# Reading the interface of a minibinder against an Afipia DUF2019 protein

Target, a DUF2019 domain-containing protein from Afipia: MSRRIELETASVEDLVALFADIAVKQNAALENIRSSEYNRLYGEMEEVAAQLKSREGDQRRALLPLYTHPNPTVRFKAAIATLALAPREARDVLQLIKDRKEYPIAMNASQMLRAVDEGRYIPT

Starting binder, 65 residues: MVDIEDLGPDEKVTQILMEATQARARGSVTPELNSAFAALMQELDPEDRRAYLREFRRFLRKLRR

A model of the two together, with the target as the first chain:
């Protein structure tokens, strides 16, 4: 019924929890080859990140504690969402995922690191 | 259908993996998808390429069940 949360009225804390939940569910959808579900969740994460970004002071900064989440997909997605705000710290998270060989997500981290380092991707 | 050109470099990998796996299972790979797959294989370093192909084979086995 109310699958979509009223993002404009949700607290920052609730948005962060939702962000982590979406990342876990996205990984599960990928593992079960549910591409429609994966793509829907991709869009939902984009909406949550955009809502955090629109809040005063760019509340994507509230995602930084997720850098130490036990799930590597959560760590990865949080790092991606915060590359503009904490570029060194976010890059370190991506590098650690790669150095720990946390596949399959290490592959995605490797591609983002290369794109950033080569100037092909500019975080905003 | 997600436009691959609008995706970040990290998400491109996942989208091509899912599309290529499904197309192979269906027996119907378009020239455009084949080109995207080939370009990605050239871009990945050897360790990432091995991991990608491992995931690709794993997904194909799941789809055949």
């Amino acid at each position: 019924m109310s699958r979509r949360i009223e993002l404009e009225t949700a607290s920052v804390e609730d948005l962060v929890a939702l962000f982590a939940d979406i990342a876990v569910k996205q990984n599960a959808a990928l593992e079960n080859i549910r591409s429609s579900e994966y793509n829907r969740l991709y869009g939902e994460m984009e909406e949550v990140a955009a809502q955090l970004k629109s809040r005063e002071g760019d509340q994507r900064r509230a995602l930084l504690p997720l850098y130490t989440h036990p799930n590597p997909t959560v760590r990865f997605k949080a790092a991606i969402a915060t590359l503009a705000l904490a570029p060194r710290e976010a890059r370190d998270v991506l590098q650690l995922i790669k150095d720990r060989k946390e596949y399959p997500i290490a592959m995605n981290a490797s591609q983002m690191l290369r794109a950033v380092d080569e100037g092909r991707y500019i975080p905003t | 259908m997600v436009d691959i050109e609008d995706l970040g470099p990290d998400e491109k990998v996942t989208q091509i993996l899912m599309e290529a796996t499904q197309a192979r299972a269906r027996g119907s790979v378009t020239p455009e998808l084949n080109s995207a797959f080939a370009a990605l294989m050239q871009e990945l370093d050897p360790e990432d390429r091995r991991a990608y192909l491992r995931e690709f084979r794993r997904f194909l086995r799941k789809l055949r069940r």

The site is mostly helical. The target offers hydrophobic side chains such as Leu30, Ile33 and Met107, aromatic ones such as Tyr38, Tyr42 and Tyr103, and polar or charged ones such as Glu31, Lys77 and Asn108. The binder meets it with an N-terminal loop and three helices.

Every structure and outcome here is a model's prediction, untested by experiment. Each mutant is built from and compared with the reference, the best design so far.

## L63I

Q: How does L63I stack up against the reference on predicted binding?

A: Roughly level, so the reference stays. Binder Leu63, in helix 3, rests against target Ile33, and isoleucine does the same. This contact seems to accept either hydrophobic shape.

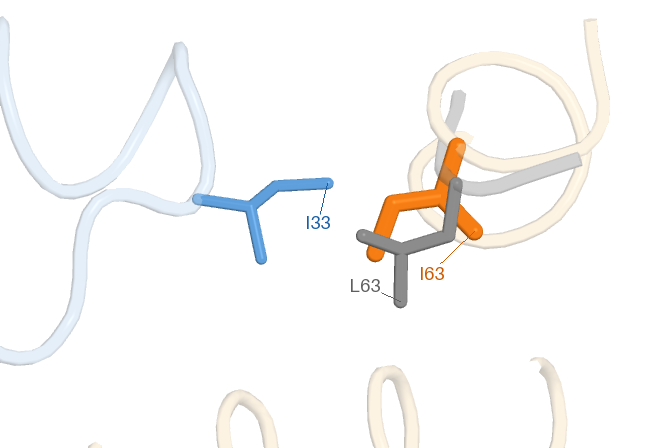
L63I beside target Ile33, with the old side chain gray, the new one orange and target residues blue. The close-ups each come from a single predicted structure, whose polar contacts are dashed; some don't hold up in repeat predictions, and the text doesn't count them.

## D45F and K62A

Q: Would D45F with K62A be a gain or a loss for predicted binding?

A: A large loss. Binder Asp45, in a loop, only grazes target Lys98, Ser110 and Arg114, while Lys62 in helix 3 hydrogen-bonds to the backbone of target Glu31 and leans on Ile33. Alanine cannot make that side-chain bond, and phenylalanine may suit the polar surroundings poorly. The mutant cannot be placed reliably on the target, so both explanations are tentative.

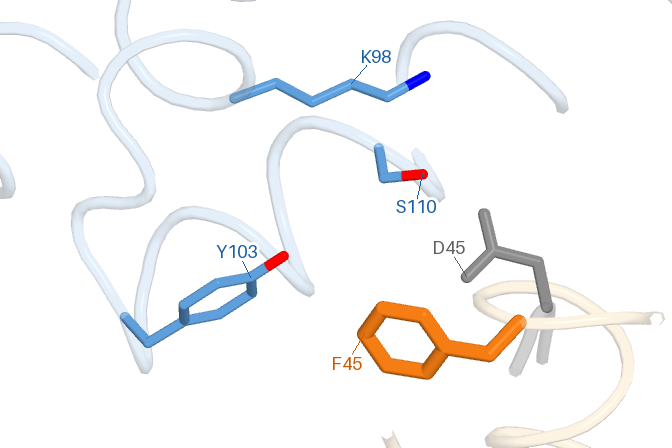
D45F with target Lys98, Tyr103 and Ser110.

## E55D and R58M

Q: Would E55D with R58M strengthen the binder's modelled grip?

A: No, it weakens it. In helix 3, binder Glu55 lies against target Pro104, close to the like charge of Glu31, while Arg58 forms a salt bridge with that glutamate. The shorter Asp55 hardly reaches Pro104, and Met58 finds no lasting partner. Losing the bridge plausibly outweighs any relief from repulsion.

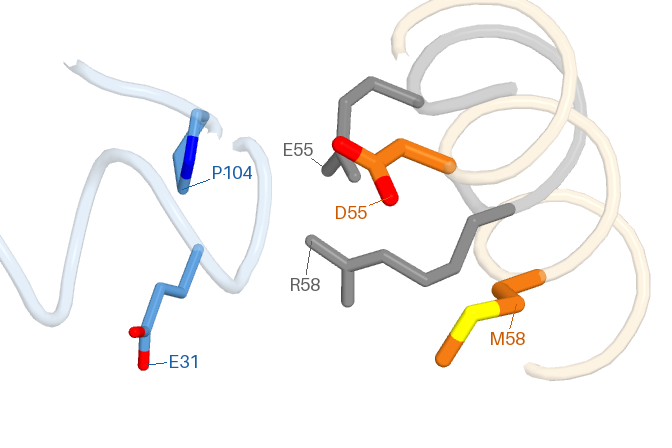
E55D and R58M with target Glu31 and Pro104.

## L40D and E43Y

Q: Is L40D with E43Y predicted to strengthen or weaken binding?

A: Predicted to weaken it greatly. In helix 2, binder Leu40 brushes target Gln111, which Asp40 no longer does. Tyr43 keeps the backbone hydrogen bond from Glu43 to target Arg114, adds packing there and bonds to Arg120. These additions leave the result unexplained, although a charge replacing leucine could disturb the binder's own packing.

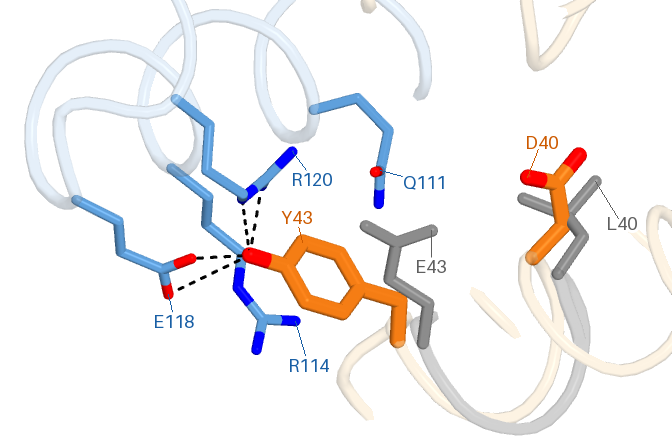
L40D and E43Y with target Gln111, Arg114, Glu118 and Arg120.

## E11Q

Q: How does E11Q compare with the reference on predicted binding?

A: Ahead of it, and E11Q is carried forward. Binder Glu11, in the loop before helix 1, contacts target Tyr38 and Tyr42, hydrogen-bonds to the former and forms a salt bridge with Lys77. Gln11 keeps only the Tyr42 packing, while binder Asp10 gains a hydrogen bond to that tyrosine and Met18 reaches target Ile33.

How can losing a salt bridge help? Removing water from a charge costs energy, and the bridge may not repay it here.

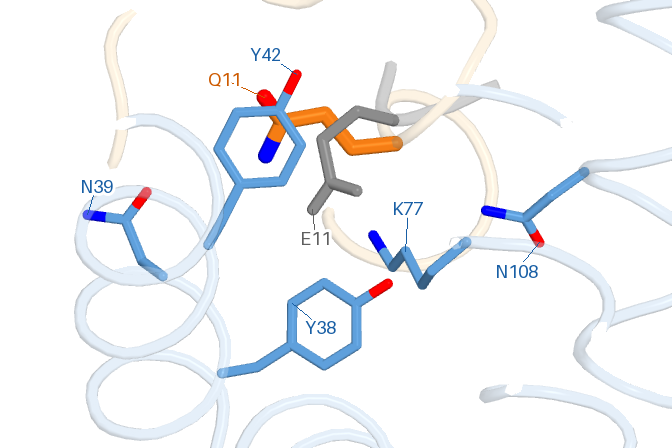
E11Q with target Tyr38, Asn39, Tyr42, Lys77 and Asn108.

## K62R

Q: Is K62R expected to be a gain or a loss for binding?

A: A large loss. In the reference, binder Lys62 makes both a backbone hydrogen bond and a salt bridge with target Glu31. Arg62 keeps only the hydrogen bond, and binder Arg58 loses its own bridge to Glu31. The charge is unchanged, which suggests that arginine's bulkier tip upsets the geometry.

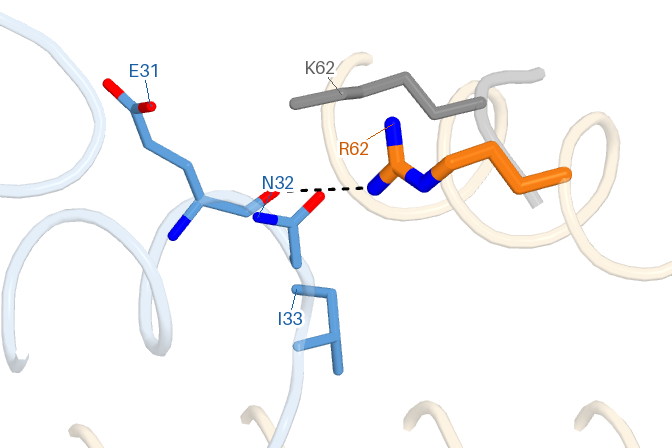
K62R with target Glu31, Asn32 and Ile33.

## L44M and L63F

Q: Would L44M with L63F tighten the predicted grip?

A: No, it loosens it considerably. Binder Leu44, in the loop after helix 2, sits against target Gln111, whereas Met44 shifts to Met107. Phe63 loses the contact with target Ile33, and binder Val13 and Thr14 slip off target Met107 and Leu30. The disturbance is widespread and cannot be assigned to either substitution.

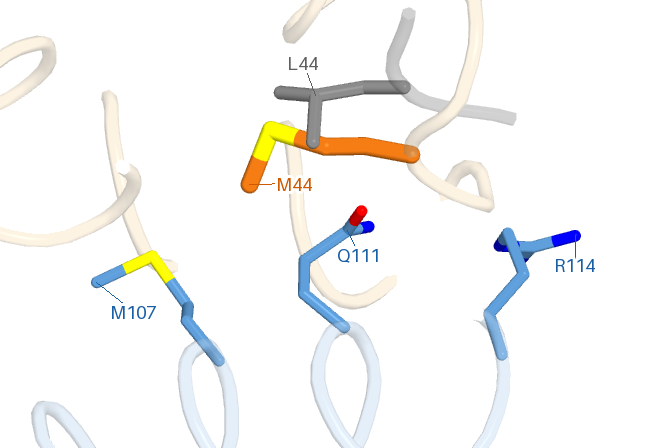
L44M with target Met107, Gln111 and Arg114.

## A51S and R58L

Q: Is A51S with R58L predicted to strengthen or weaken binding?

A: Predicted to weaken it sharply. Binder Ala51, in helix 3, touches target Tyr103 and Met107, and the more polar serine keeps only Tyr103. Leu58 cannot replace the salt bridge to target Glu31. Both mutants lacking Arg58 fall behind, which points to that bridge, though each carries another substitution.

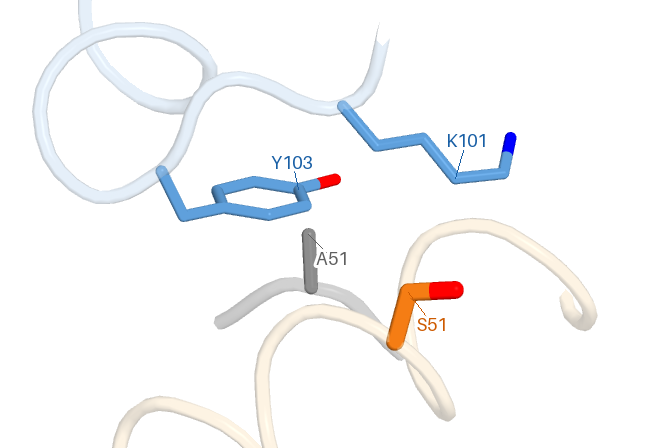
A51S with target Lys101 and Tyr103, the old binder laid onto the new pose.

## Q11Y and T14E

Q: Where does Q11Y with T14E stand against the reference on predicted binding?

A: About level, and neither is kept. Binder Tyr11 adds target Tyr38 to the existing Tyr42 contact. In helix 1, binder Thr14 touches target Leu30 and hydrogen-bonds to Asn108. Glu14 retains both, bonds to Tyr38 and forms a salt bridge with Lys77. The cost of burying a charge may cancel these additions.

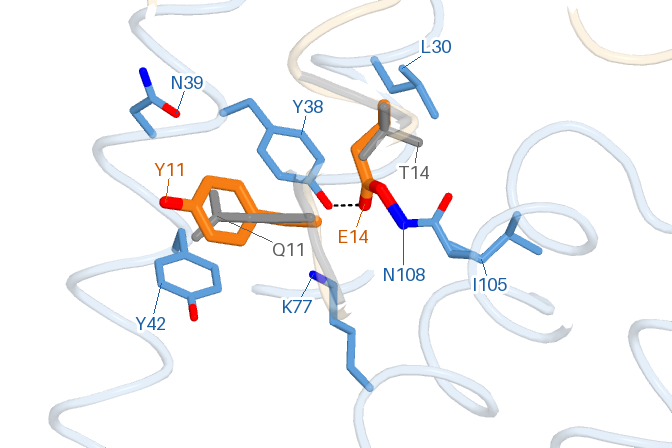
Q11Y and T14E with target Leu30, Tyr38, Tyr42, Lys77 and Asn108.

## V13A and T14V

Q: Would V13A with T14V be a gain or a loss for modelled binding?

A: A gain, and both join the reference. Binder Val13 touches target Met107 and Asn108, while the smaller alanine packs only against Met107. Val14 replaces threonine's hydroxyl with a methyl and nestles among target Leu30, Tyr38, Pro104, Ile105 and Asn108, hydrogen-bonding to Asn108 through the backbone. This largely hydrophobic pocket seems to welcome valine, though Ala13 may help by making room.

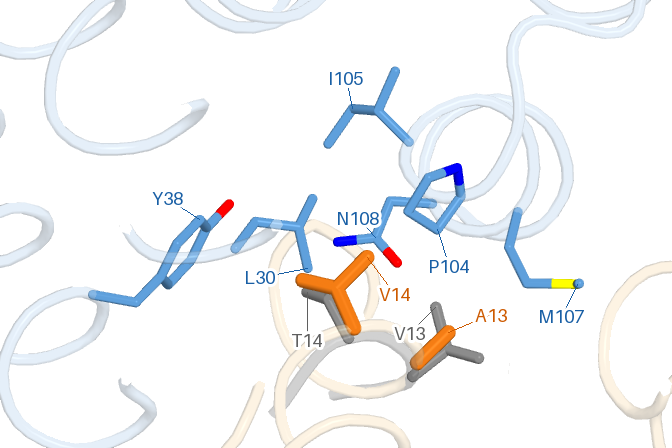
V13A and T14V with target Leu30, Tyr38, Pro104, Ile105, Met107 and Asn108.

## D10E and L40N

Q: Is D10E with L40N expected to strengthen the grip?

A: No, it weakens it. Binder Asp10, in the first loop, fits against target Tyr42, Ile80 and Met112. The longer glutamate keeps the hydrogen bonds to Tyr42 and Asn108 but loses Ile80 and Met112. Asn40 gains a bond to target Gln111, yet binder Leu44 and Asp48 leave Met107. The lost packing may outweigh the new polar contacts.

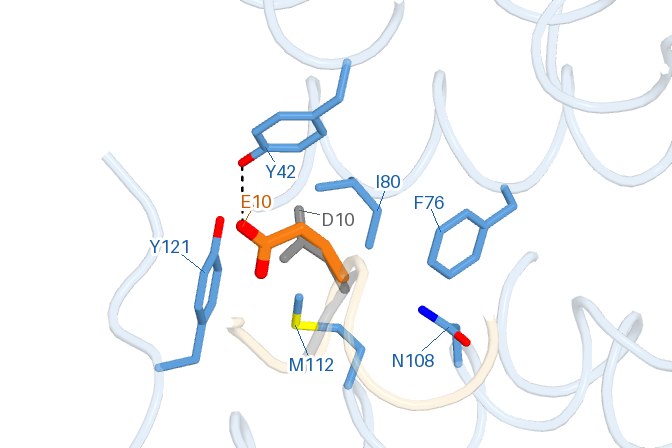
D10E with target Tyr42, Phe76, Ile80, Asn108 and Met112.

## F59V

Q: Is F59V predicted to strengthen or weaken binding?

A: Predicted to weaken it severely. Binder Phe59, in helix 3, spans target Leu30 and Ile33, but valine reaches only Ile33. Farther off, binder Pro9 loses target Met112 and Ala115. The large ring probably fills space that valine leaves empty and helps seat the whole binder.

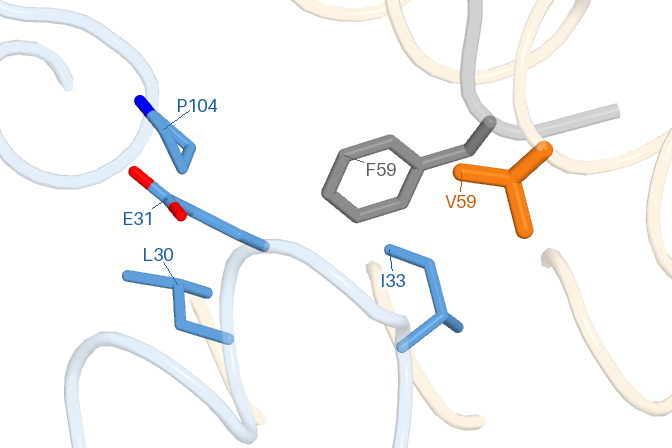
F59V with target Leu30, Glu31, Ile33 and Pro104.

## P9F and L63F

Q: How does P9F with L63F stack up on predicted binding?

A: Roughly level, so the reference stands. Binder Pro9, in the first loop, touches target Gln111, Met112 and Ala115, while Phe9 lies against Ala115 and Arg120, apparently an even trade. Phe63 keeps the contact with target Ile33 this time, so phenylalanine there is not necessarily harmful.

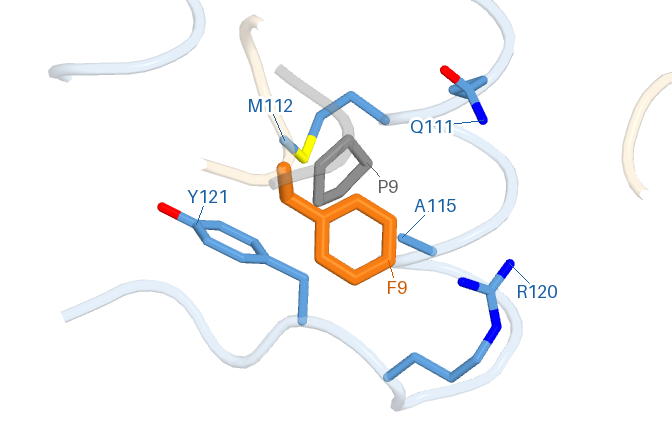
P9F with target Gln111, Met112, Ala115, Arg120 and Tyr121.

## L44T and D48A

Q: Would L44T with D48A be a gain or a loss for predicted binding?

A: A heavy loss. Binder Leu44 covers target Met107 and Gln111, and Asp48 in helix 3 hydrogen-bonds to target Tyr103 and Ser110. Threonine offers less hydrophobic surface, and alanine cannot form those bonds. Either could matter, but the mutant's placement is too uncertain to reveal new contacts.

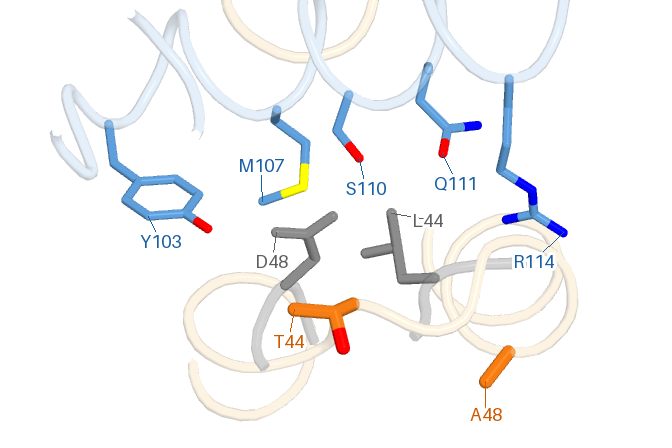
L44T and D48A laid onto the earlier design's pose, with target Tyr103, Met107, Ser110, Gln111 and Arg114.

## P9L and Y52F

Q: Would P9L with Y52F strengthen the modelled grip?

A: Yes, and both are carried forward. Binder Leu9 keeps only target Met112 among proline's partners, while Phe52 in helix 3 meets target Met107 as tyrosine does. Binder Val2 gains target Ser35 and Ser36, and Asp10 regains Phe76. A more adaptable loop or the removal of a hydroxyl beside methionine could help, but the contacts do not settle it.

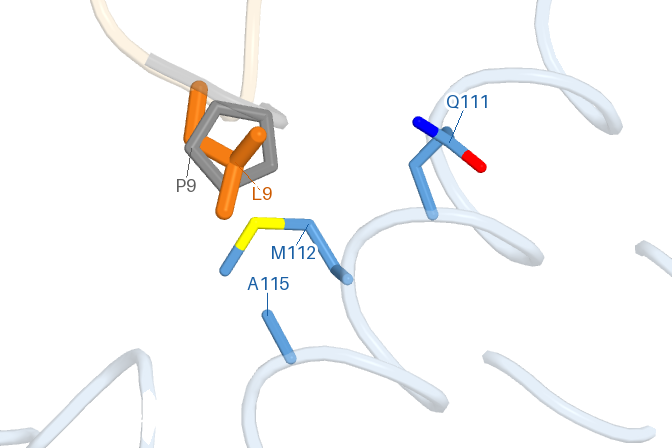
P9L with target Gln111, Met112 and Ala115.

## Q15E and E43D

Q: Is Q15E with E43D predicted to strengthen or weaken binding?

A: Predicted to weaken it greatly. Binder Gln15, in helix 1, hydrogen-bonds to target Ser35 and Asn39 and lies against Tyr38. Glu15 only skims them. Asp43 keeps its bonds to target Gln111 and Arg114 and adds a salt bridge to the latter. Suspicion therefore falls on position 15, where glutamate lacks the amide's ability to donate hydrogen bonds.

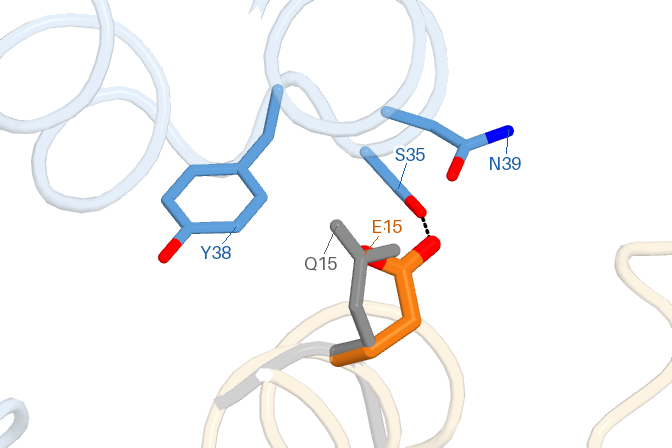
Q15E with target Ser35, Tyr38 and Asn39.

## L40F and E43R

Q: How does L40F with E43R compare with the reference on predicted binding?

A: Behind it, so neither is kept. Binder Phe40 loses leucine's faint contact with target Gln111. Arg43 gives up the hydrogen bonds to target Gln111 and Arg114, perhaps because it brings a positive charge near another. Binder Glu47 also loses its salt bridge with target Lys101.

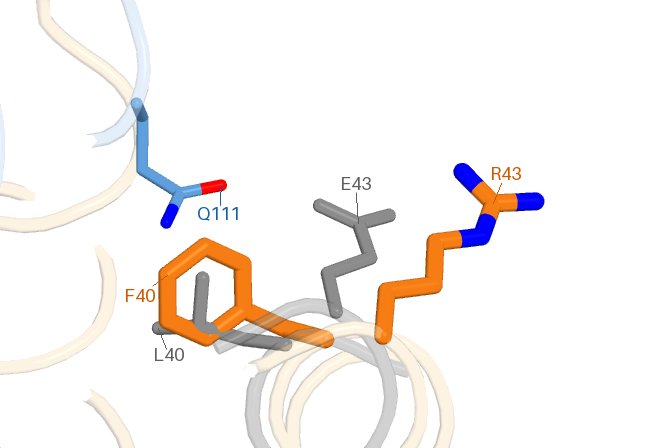
L40F and E43R with target Gln111.

## The resulting design

The best design carries P9L, E11Q, V13A, T14V and Y52F. Its predicted binding is far better than the starting binder's, and its interface is modelled with confidence.

Final binder: MVDIEDLGLDQKAVQILMEATQARARGSVTPELNSAFAALMQELDPEDRRAFLREFRRFLRKLRR

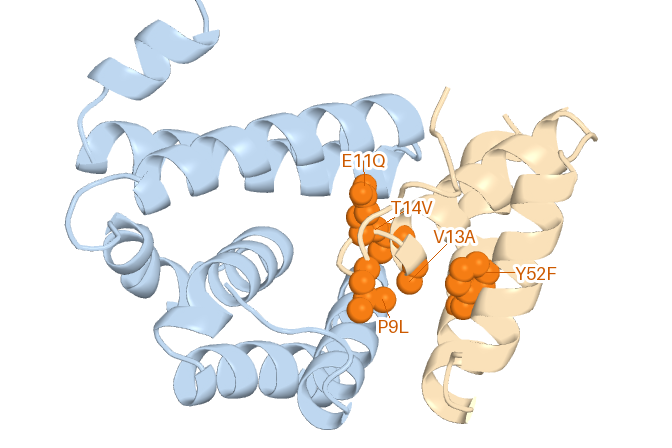
The final complex, with the target pale blue, the binder pale orange and side chains that differ from the start as orange spheres.

## What this target wants

The predictions favor well-fitted hydrophobic side chains: binder Val14, paired with a small Ala13, in the pocket around target Leu30 and Ile105, and a large Phe59 across Leu30 and Ile33. Leu9 against target Met112 and Phe52 against Met107 are favored as a pair. Position 63 tolerates several hydrophobic shapes.

Among polar positions, single substitutions support neutral glutamine over glutamate at binder position 11, and lysine over arginine at 62, facing target Glu31. Paired substitutions argue, less directly, for keeping binder Arg58 beside Glu31, Gln15 beside Ser35 and Asn39, and Asp48 beside Tyr103 and Ser110, along with Asp10, Leu40, Glu43 and Leu44.

The predictions caution against shrinking Phe59, disrupting the bridges to target Glu31 or charging position 15. They also caution against judging a design by added salt bridges, since mutants here gain them without improving.